# Reshaping a nanobody against a STAS/SEC14 domain protein

Our target is a STAS/SEC14 domain-containing protein from Planctomycetota, possibly just one domain of it.

Target sequence: MSITTQEENGLSILRITGQLKKSELDAVQAATAKDFIADPKLKLKLLIIVEDFKGWEADVDWSDMSFYFEYGEKIAKIALVADPKRETELMMFIGSGIRPAPMKFFPPDKIEQAREWLG

The site combines two stretches of the target, D61 to F69 and P84 to I98, each part helix and part loop. Both offer hydrophobic side chains, such as M65, F69 and M92, with polar and charged residues nearby.

Starting nanobody: QVQLVETGGGLVQPGGSLRLSCAASGFSVSDIGVGWARQVPGKGLEWVSYIDIDGDTYYQDSVKGRFTISRDNAKSTVYLQMNSLKPEDTAVYYCATQYIDYERKKLLESWGQGTQVTVSS

Folding the sequences together gives this model.
């Protein structure tokens, strides 16, 4: 399992370990979409923690932005905690500057600063 | 059609500097993000730097403090200023852009053909 999720009082924590698989991301997005449908006023803050990242699953289509178009404005802020060697790659993938939500990168030893930034 | 052309590569000694240029046509560099990736011989592709639509910049840890990405909207050009170059910076450097196809709801990419940077004494 490359993605695990955890909820804490309006904070969604996504932990990605190893190779990111398209089917697992799709499943997280589908579950999140159900939450947004069930509570139209819901807005989420995301803390994404990436550990031992091995890149993206090969030979699958990562270009699909449907979740972003439908639910992107329900994401209030995104903090990314990851190895600085992967910062550029990861910020590009999650659409820094394309999404309406503020996004910020933190190294792994700054996770408390990431939580503070999310508020 | 989105087209990207890299220039500015070459041979330089360790400690030297180069400035790479990525000239864009078919879109405005102020409307999308532009990044630089490099291909080291015998190794995979690695992303070096990125400047997003808001002007925020990102750097691979190994180049922070040495490389600076910038853009000139009037010239539709993105630059990578590379200072304090090391032999391990030797690679083919590609610029690439990401943009949204709003009708298909897709994030698309366009890539240049690459420019060689060689750091050797």
């Amino acid at each position: 399992m490359s993605i695990t999720t955890q909820e804490e009082n309006g904070l969604s924590i996504l932990r990605i370990t190893g190779q990111l698989k398209k089917s697992e991301l799709d499943a997280v997005q589908a579950a999140t979409a159900k939450d947004f449908i069930a509570d139209p006023k819901l807005k989420l803050k995301l803390l994404i923690i990436v550990e031992d990242f091995k890149g993206w699953e090969a030979d699958v289509d990562w270009s699909d932005m449907s979740f972003y178009f439908e639910y992107g404005e329900k994401i209030a802020k995104i903090a990314l905690v990851a190895d600085p060697k992967r910062e550029t790659e990861l910020m590009m993938f999650i659409g820094s500057g394309i999404r309406p939500a503020p996004m910020k990168f933190f190294p792994p030893d700054k996770i408390e600063q990431a939580r503070e930034w999310l508020g | 059609q989105v087209q990207l052309v890299e220039t500015g590569g070459g041979l330089v000694q360790p400690g030297g500097s180069l400035r790479l240029s990525c000239a864009a046509s078919g879109f405005s560099v102020s409307d999308i993000g532009v990044g630089w990736a490099r291909q080291v011989p015998g190794k995979g592709l690695e992303w070096v730097s990125y400047i997003d639509i808001d002007g925020d910049t990102y750097y691979q840890d190994s180049v922070k403090g040495r490389f600076t990405i910038s853009r000139d909207n009037a010239k539709s050009t993105v630059y990578l200023q590379m200072n304090s170059l090391k032999p391990e910076d030797t690679a083919v450097y590609y610029c690439a852009t990401q943009y949204i196809d709003y009708e298909r709801k897709k994030l698309l990419e366009s890539w240049g053909q690459g420019t060689q940077v060689t750091v050797s004494s």

The nanobody's CDR2 and neighbouring framework meet the second stretch, while CDR3 reaches both. Residues are numbered sequentially along each chain, not by an antibody scheme. Every structure and outcome we will see is a computed prediction, not an experimental finding. Each variant changes the nanobody and is compared with its parent, the best design up to that point.

## 1. A96->V and L107->I

Once A96->V and L107->I are adopted, the binder is predicted to hold the target about as before. Both sit in CDR3. Valine reaches the target's M92, which alanine does not steadily touch. Isoleucine keeps the backbone hydrogen bond to target S63 and the contact with M65, but trades packing on I98 for S63. The binder's Y50 also gains a hydrogen bond to the backbone of target S96. New contacts bring no clear advantage here, and the parent stays.

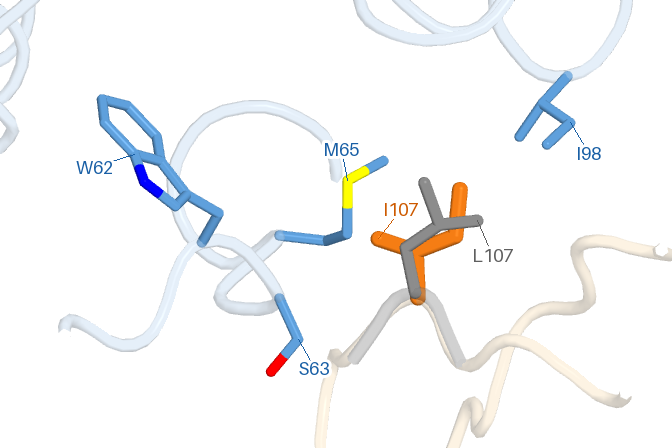
L107->I beside target W62, S63, M65 and I98, with the old side chain gray, the new one orange and the target's residues blue. Only one of the repeated predictions is pictured each time, with dashes for its possible hydrogen bonds; the text follows the consensus of the predictions, so the two can differ.

## 2. I100->L and L107->I

Swap in I100->L and L107->I, and the modelled binding ends up much like the parent's. At CDR3 position 100, leucine lies against the same target residues as isoleucine: M65, F69 and I98. I107 keeps its predecessor's contacts and adds packing on target S63. These isomer exchanges preserve size and hydrophobicity, which probably explains the tie. We keep the parent.

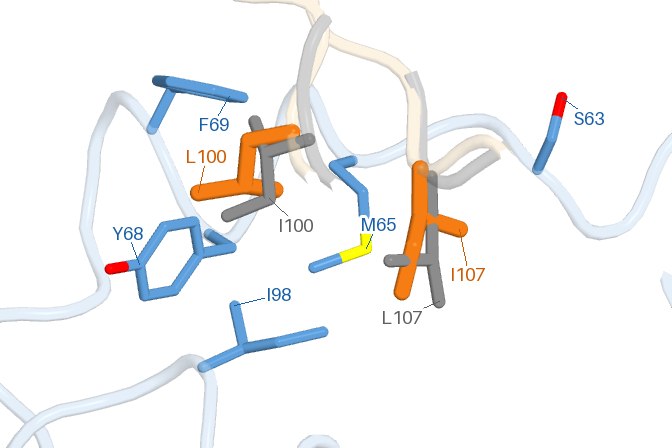
I100->L and L107->I with target S63, M65, Y68, F69 and I98.

## 3. D31->N and Q98->P

D31->N with Q98->P makes predicted binding weaker, so neither is kept. In the parent, CDR1's D31 has no lasting contact, while CDR3's Q98 rests on the target's M92. The variant cannot be placed reliably. Proline restricts the backbone and might distort CDR3, but we cannot separate the two changes.

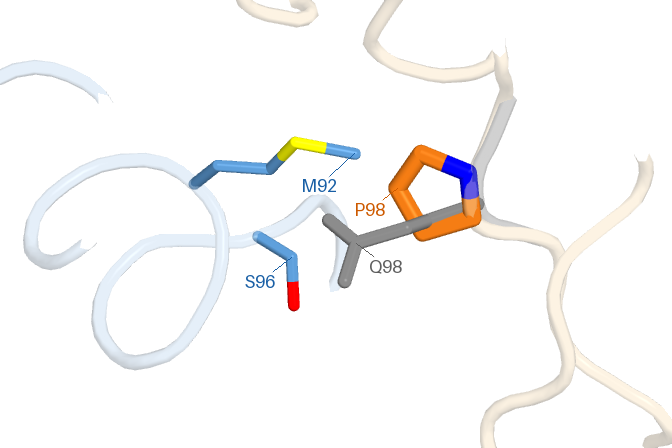
Q98->P near target M92 and S96.

## 4. Q98->L and L107->A

As a result of Q98->L and L107->A, computed affinity decreases, and the parent stands. Leucine should be chemically compatible with target M92, Q98's partner. Alanine, however, removes most of the side chain that lies against target M65 and I98. That loss may matter, though there is no dependable model of the complex to show it.

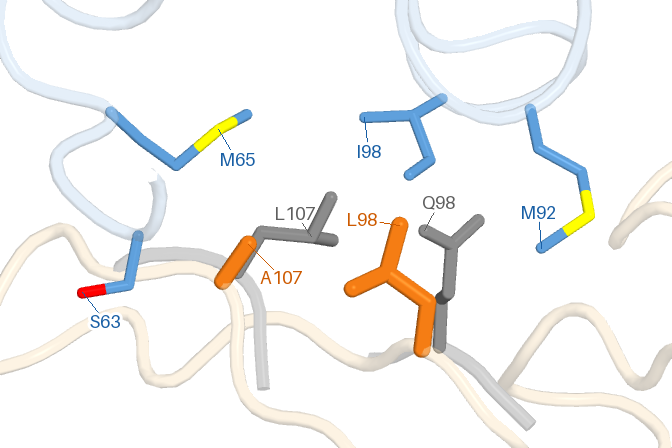
Q98->L and L107->A with target S63, M65, M92 and I98.

## 5. Y50->D and D52->S

It would seem that Y50->D and D52->S leave predicted affinity far lower. In the parent's CDR2, Y50 covers the target's M92, and D52 hydrogen-bonds to target S96 and sits against G97. The variant's position is uncertain. Plausibly, a small charged group is a poor replacement for a ring beside methionine, and serine is too short to do aspartate's job. We drop both.

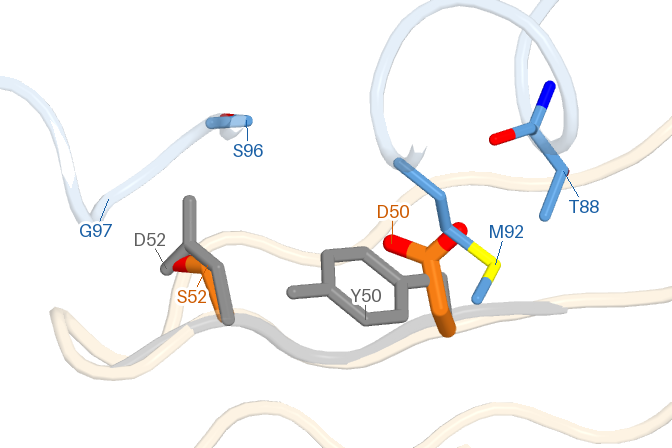
Y50->D and D52->S, laid onto the earlier design's pose, with target T88, M92, S96 and G97.

## 6. I32->L and L107->A

With I32->L and L107->A, modelled binding deteriorates, and we stay with the parent. I32, in CDR1, makes no steady contact with the target, and again no convincing arrangement emerges. Both variants with alanine at 107 fare worse, suggesting that target M65 needs a larger neighbour, although alanine is never tested alone.

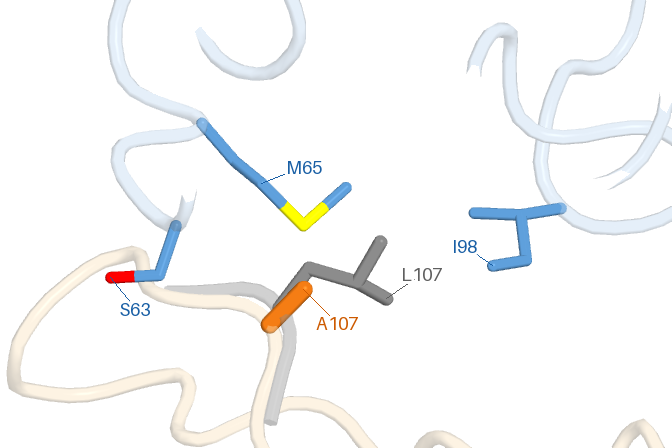
L107->A beside target S63, M65 and I98.

## 7. Q98->L and I100->L

Once Q98->L and I100->L are adopted, the binder is predicted to grip more tightly. Where glutamine touches only the target's M92, L98 also reaches F93. L100 keeps target M65, F69 and I98 and adds Y68, while the binder's framework W47 picks up target F93 too. The likely benefit is fuller hydrophobic cover across both stretches, with a polar amide gone from an oily patch. Credit belongs to the pair, and this becomes the parent.

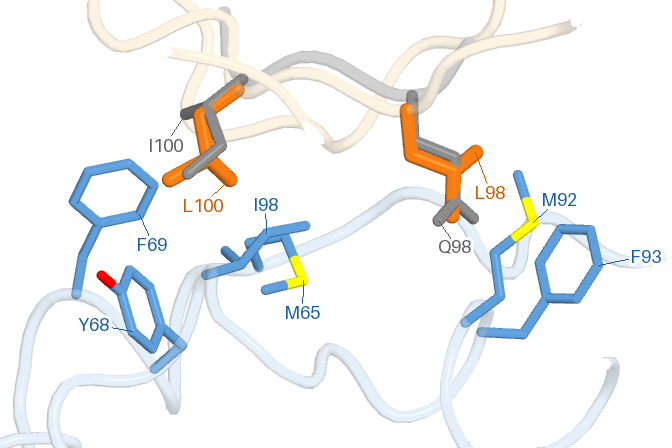
Q98->L and I100->L among target M65, Y68, F69, M92, F93 and I98.

## 8. D52->Y and I53->Y

Swap in D52->Y and I53->Y, and we expect a far weaker binder. The parent's D52 hydrogen-bonds to target S96, and its I53 leans on target G97 and I98. The variant finds no trustworthy placement. Two large rings may crowd this close approach to the target's loop, besides removing the aspartate. Neither goes forward.

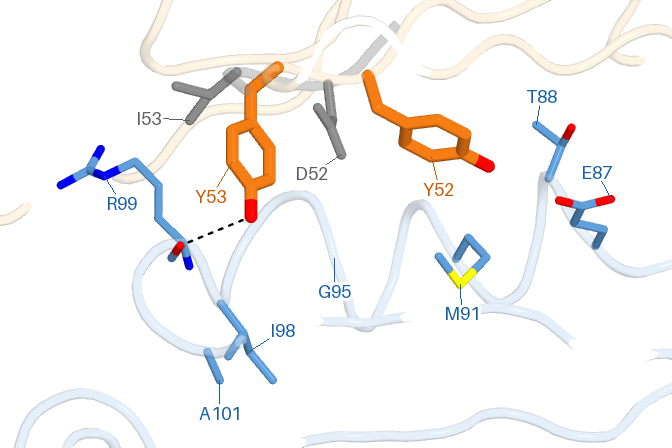
D52->Y and I53->Y with target E87, T88, M91, G95, I98, R99 and A101.

## 9. L98->V and D101->L

L98->V with D101->L makes computed binding far weaker, leaving the parent in place. L98 spans the target's M92 and F93, whereas its CDR3 neighbour D101 only grazes target F69. Valine has less reach, and losing aspartate might unsettle the loop, but the complex is too uncertain to tell.

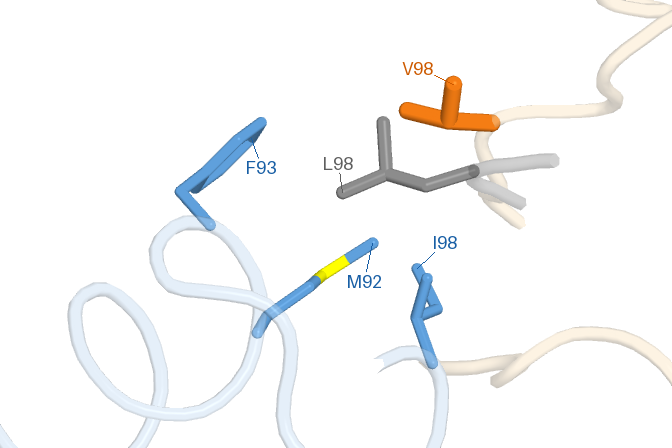
L98->V, laid onto the earlier design's pose, with target M92, F93 and I98.

## 10. A96->K and Y102->I

As a result of A96->K and Y102->I, predicted affinity falls steeply, and both are discarded. In the parent, A96 brushes the target's M92 and CDR3's Y102 lies against target F69. No reliable geometry emerges. Lysine would bring a long, charged chain to a hydrophobic spot, and isoleucine gives up an aromatic pairing, so either could be responsible.

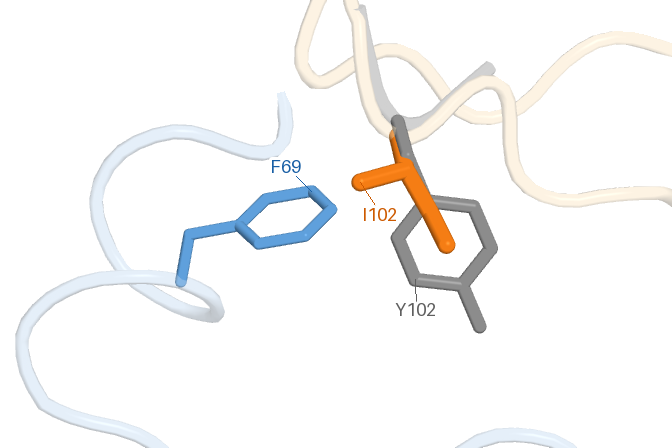
Y102->I beside target F69.

## 11. I53->M and K106->S

It would seem that I53->M and K106->S leave modelled affinity far lower. Methionine meets the target's R99 instead of G97 and I98. In CDR3, K106 forms a salt bridge with target D61 and lies along S63; serine loses the bridge and merely skims target S63, M65 and F69. Losing the charge pair is a plausible cause, as is the shifted CDR2 contact. The parent remains.

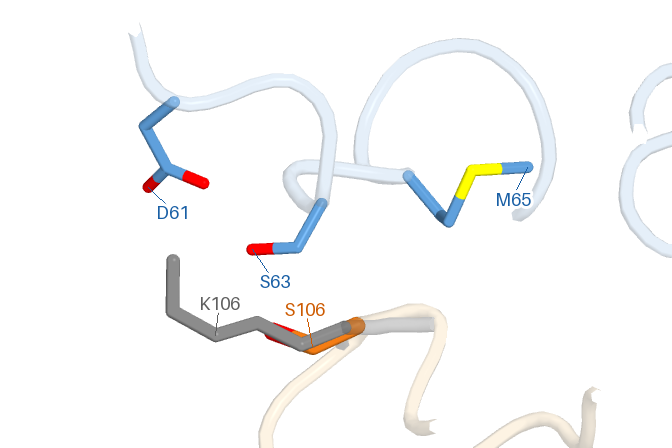
K106->S with target D61, S63 and M65.

## 12. G35->Y and Y59->T

With G35->Y and Y59->T, predicted binding deteriorates sharply, so we keep neither. CDR1's G35 is just within reach of the target's M92, and CDR2's Y59 makes a backbone hydrogen bond to target T88. The variant cannot be positioned with confidence. Threonine could in principle keep that bond, which points suspicion at tyrosine, perhaps too bulky for a glycine's space.

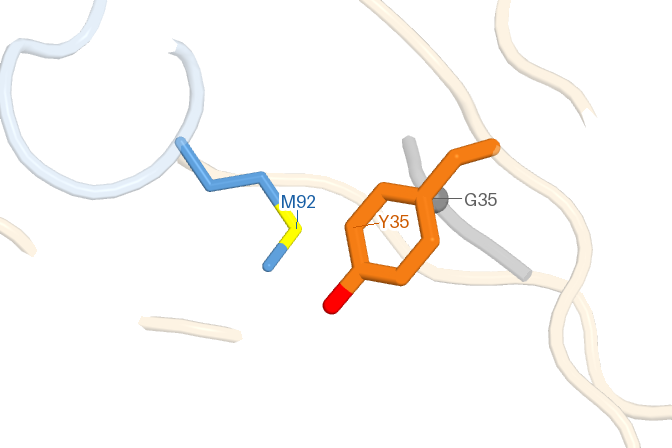
G35->Y beside target M92.

## 13. A96->V and L107->I

Once A96->V and L107->I are adopted on the parent carrying L98 and L100, the binder is predicted to bind more tightly. Valine turns a glancing touch on target M92 into real packing. Isoleucine retains the backbone bond to target S63 and the M65 contact, and also nestles against S63.

The same pair makes no difference in variant 1, where its contacts are very similar. Perhaps the leucines shape CDR3 so that this packing pays off, but the contacts alone do not explain it. This is our new parent.

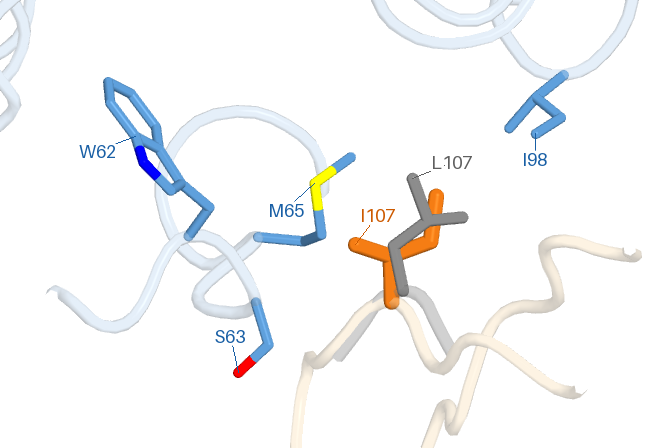
L107->I with target W62, S63, M65 and I98.

## 14. Y50->A and D52->S

Swap in Y50->A and D52->S, and the modelled binder ends up far weaker. Y50 now covers the target's M91 and M92 and hydrogen-bonds to the S96 backbone; alanine retains only M92. Serine loses D52's hydrogen bond and hardly reaches target S96 and G97. The binder's Q60 also loses its backbone bond to target T88, and V96 its packing on M92. Trimming CDR2 appears to loosen its surroundings too. We keep the parent.

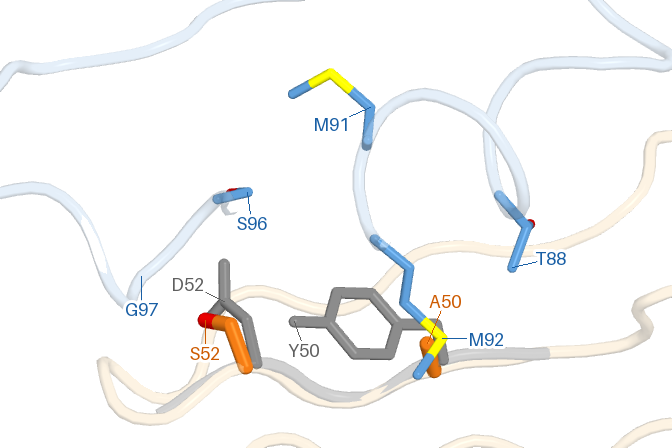
Y50->A and D52->S with target T88, M91, M92, S96 and G97.

## 15. L98->V and Y102->F

L98->V with Y102->F makes predicted binding weaker, and neither is retained. Valine still meets the target's M92 and F93, and phenylalanine still meets F69, so the contacts give no explanation. The shorter valine may fill its space less well, or tyrosine's hydroxyl may contribute something.

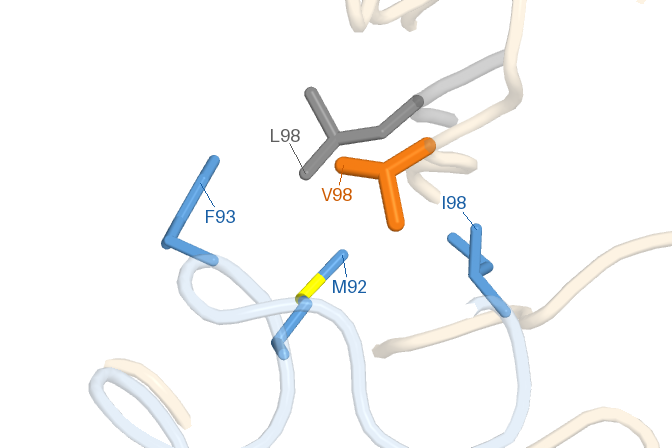
L98->V against target M92, F93 and I98.

## 16. I53->Q and L98->A

As a result of I53->Q and L98->A, computed affinity drops heavily. Glutamine only grazes the target's G97, where isoleucine sits firmly. Alanine loses target F93 and makes just faint contact with M92, S96 and I98. Every variant that shortens L98 fares worse, consistent with a need for leucine's reach, though each carries a second change. The parent stands.

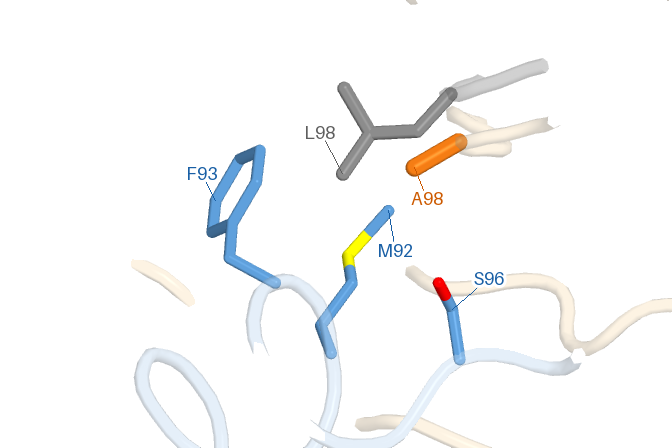
L98->A with target M92, F93 and S96.

## 17. Y50->W and K106->L

It would seem that Y50->W and K106->L leave predicted affinity far lower, with no credible placement. Tryptophan is bulkier and lacks the hydroxyl that Y50 can offer the backbone of target S96. Leucine can reproduce neither K106's salt bridge to target D61 nor its hydrogen bond to S63. Added hydrophobicity probably cannot replace these polar links, and we keep the parent.

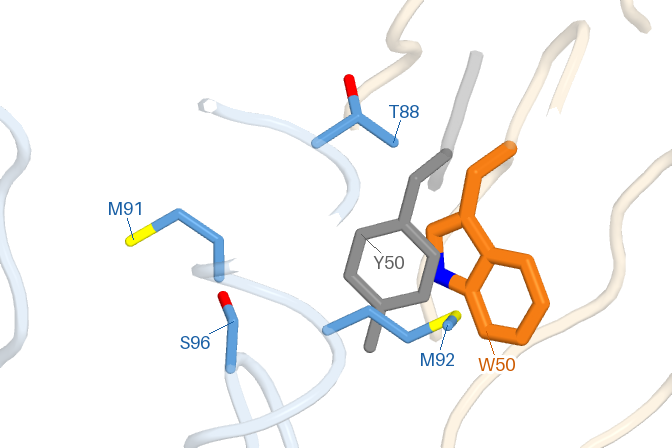
Y50->W with target T88, M91, M92 and S96.

## What this target wants

The best design is variant 13, carrying A96->V, Q98->L, I100->L and L107->I, all in CDR3. It is predicted to bind far better than the starting nanobody, with moderate confidence in the modelled interface.

Final sequence: QVQLVETGGGLVQPGGSLRLSCAASGFSVSDIGVGWARQVPGKGLEWVSYIDIDGDTYYQDSVKGRFTISRDNAKSTVYLQMNSLKPEDTAVYYCVTLYLDYERKKILESWGQGTQVTVSS

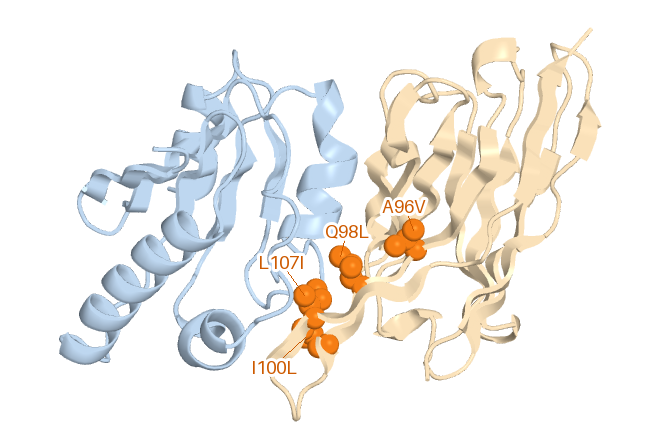
The whole final complex, with the target pale blue, the binder pale orange and the side chains that differ from the start as orange spheres.

Because changes come in pairs, single positions are hard to judge. Overall, the predictions favor medium-sized aliphatic side chains in CDR3: V96 on the target's M92, L98 across M92 and F93, L100 against M65, Y68, F69 and I98, and I107 beside S63 and M65. The binder's W47 and Y102 add aromatic cover for target F93 and F69, respectively.

Around that core, they favor keeping the binder's Y50 and D52 to hydrogen-bond with target S96, I53 against target G97, and K106 paired with target D61. The final model also retains binder Y58's hydrogen bond to target S96, K64's salt bridge to target E87, and backbone bonds from binder Y59 and Q60 to target T88, K105 to target M65, and I107 to target S63.

They argue against shrinking binder positions 50, 98 or 107, adding large rings at 35, 52 or 53, putting proline at 98, placing charge beside the target's M92, and giving up the polar links at the edges of the hydrophobic patch.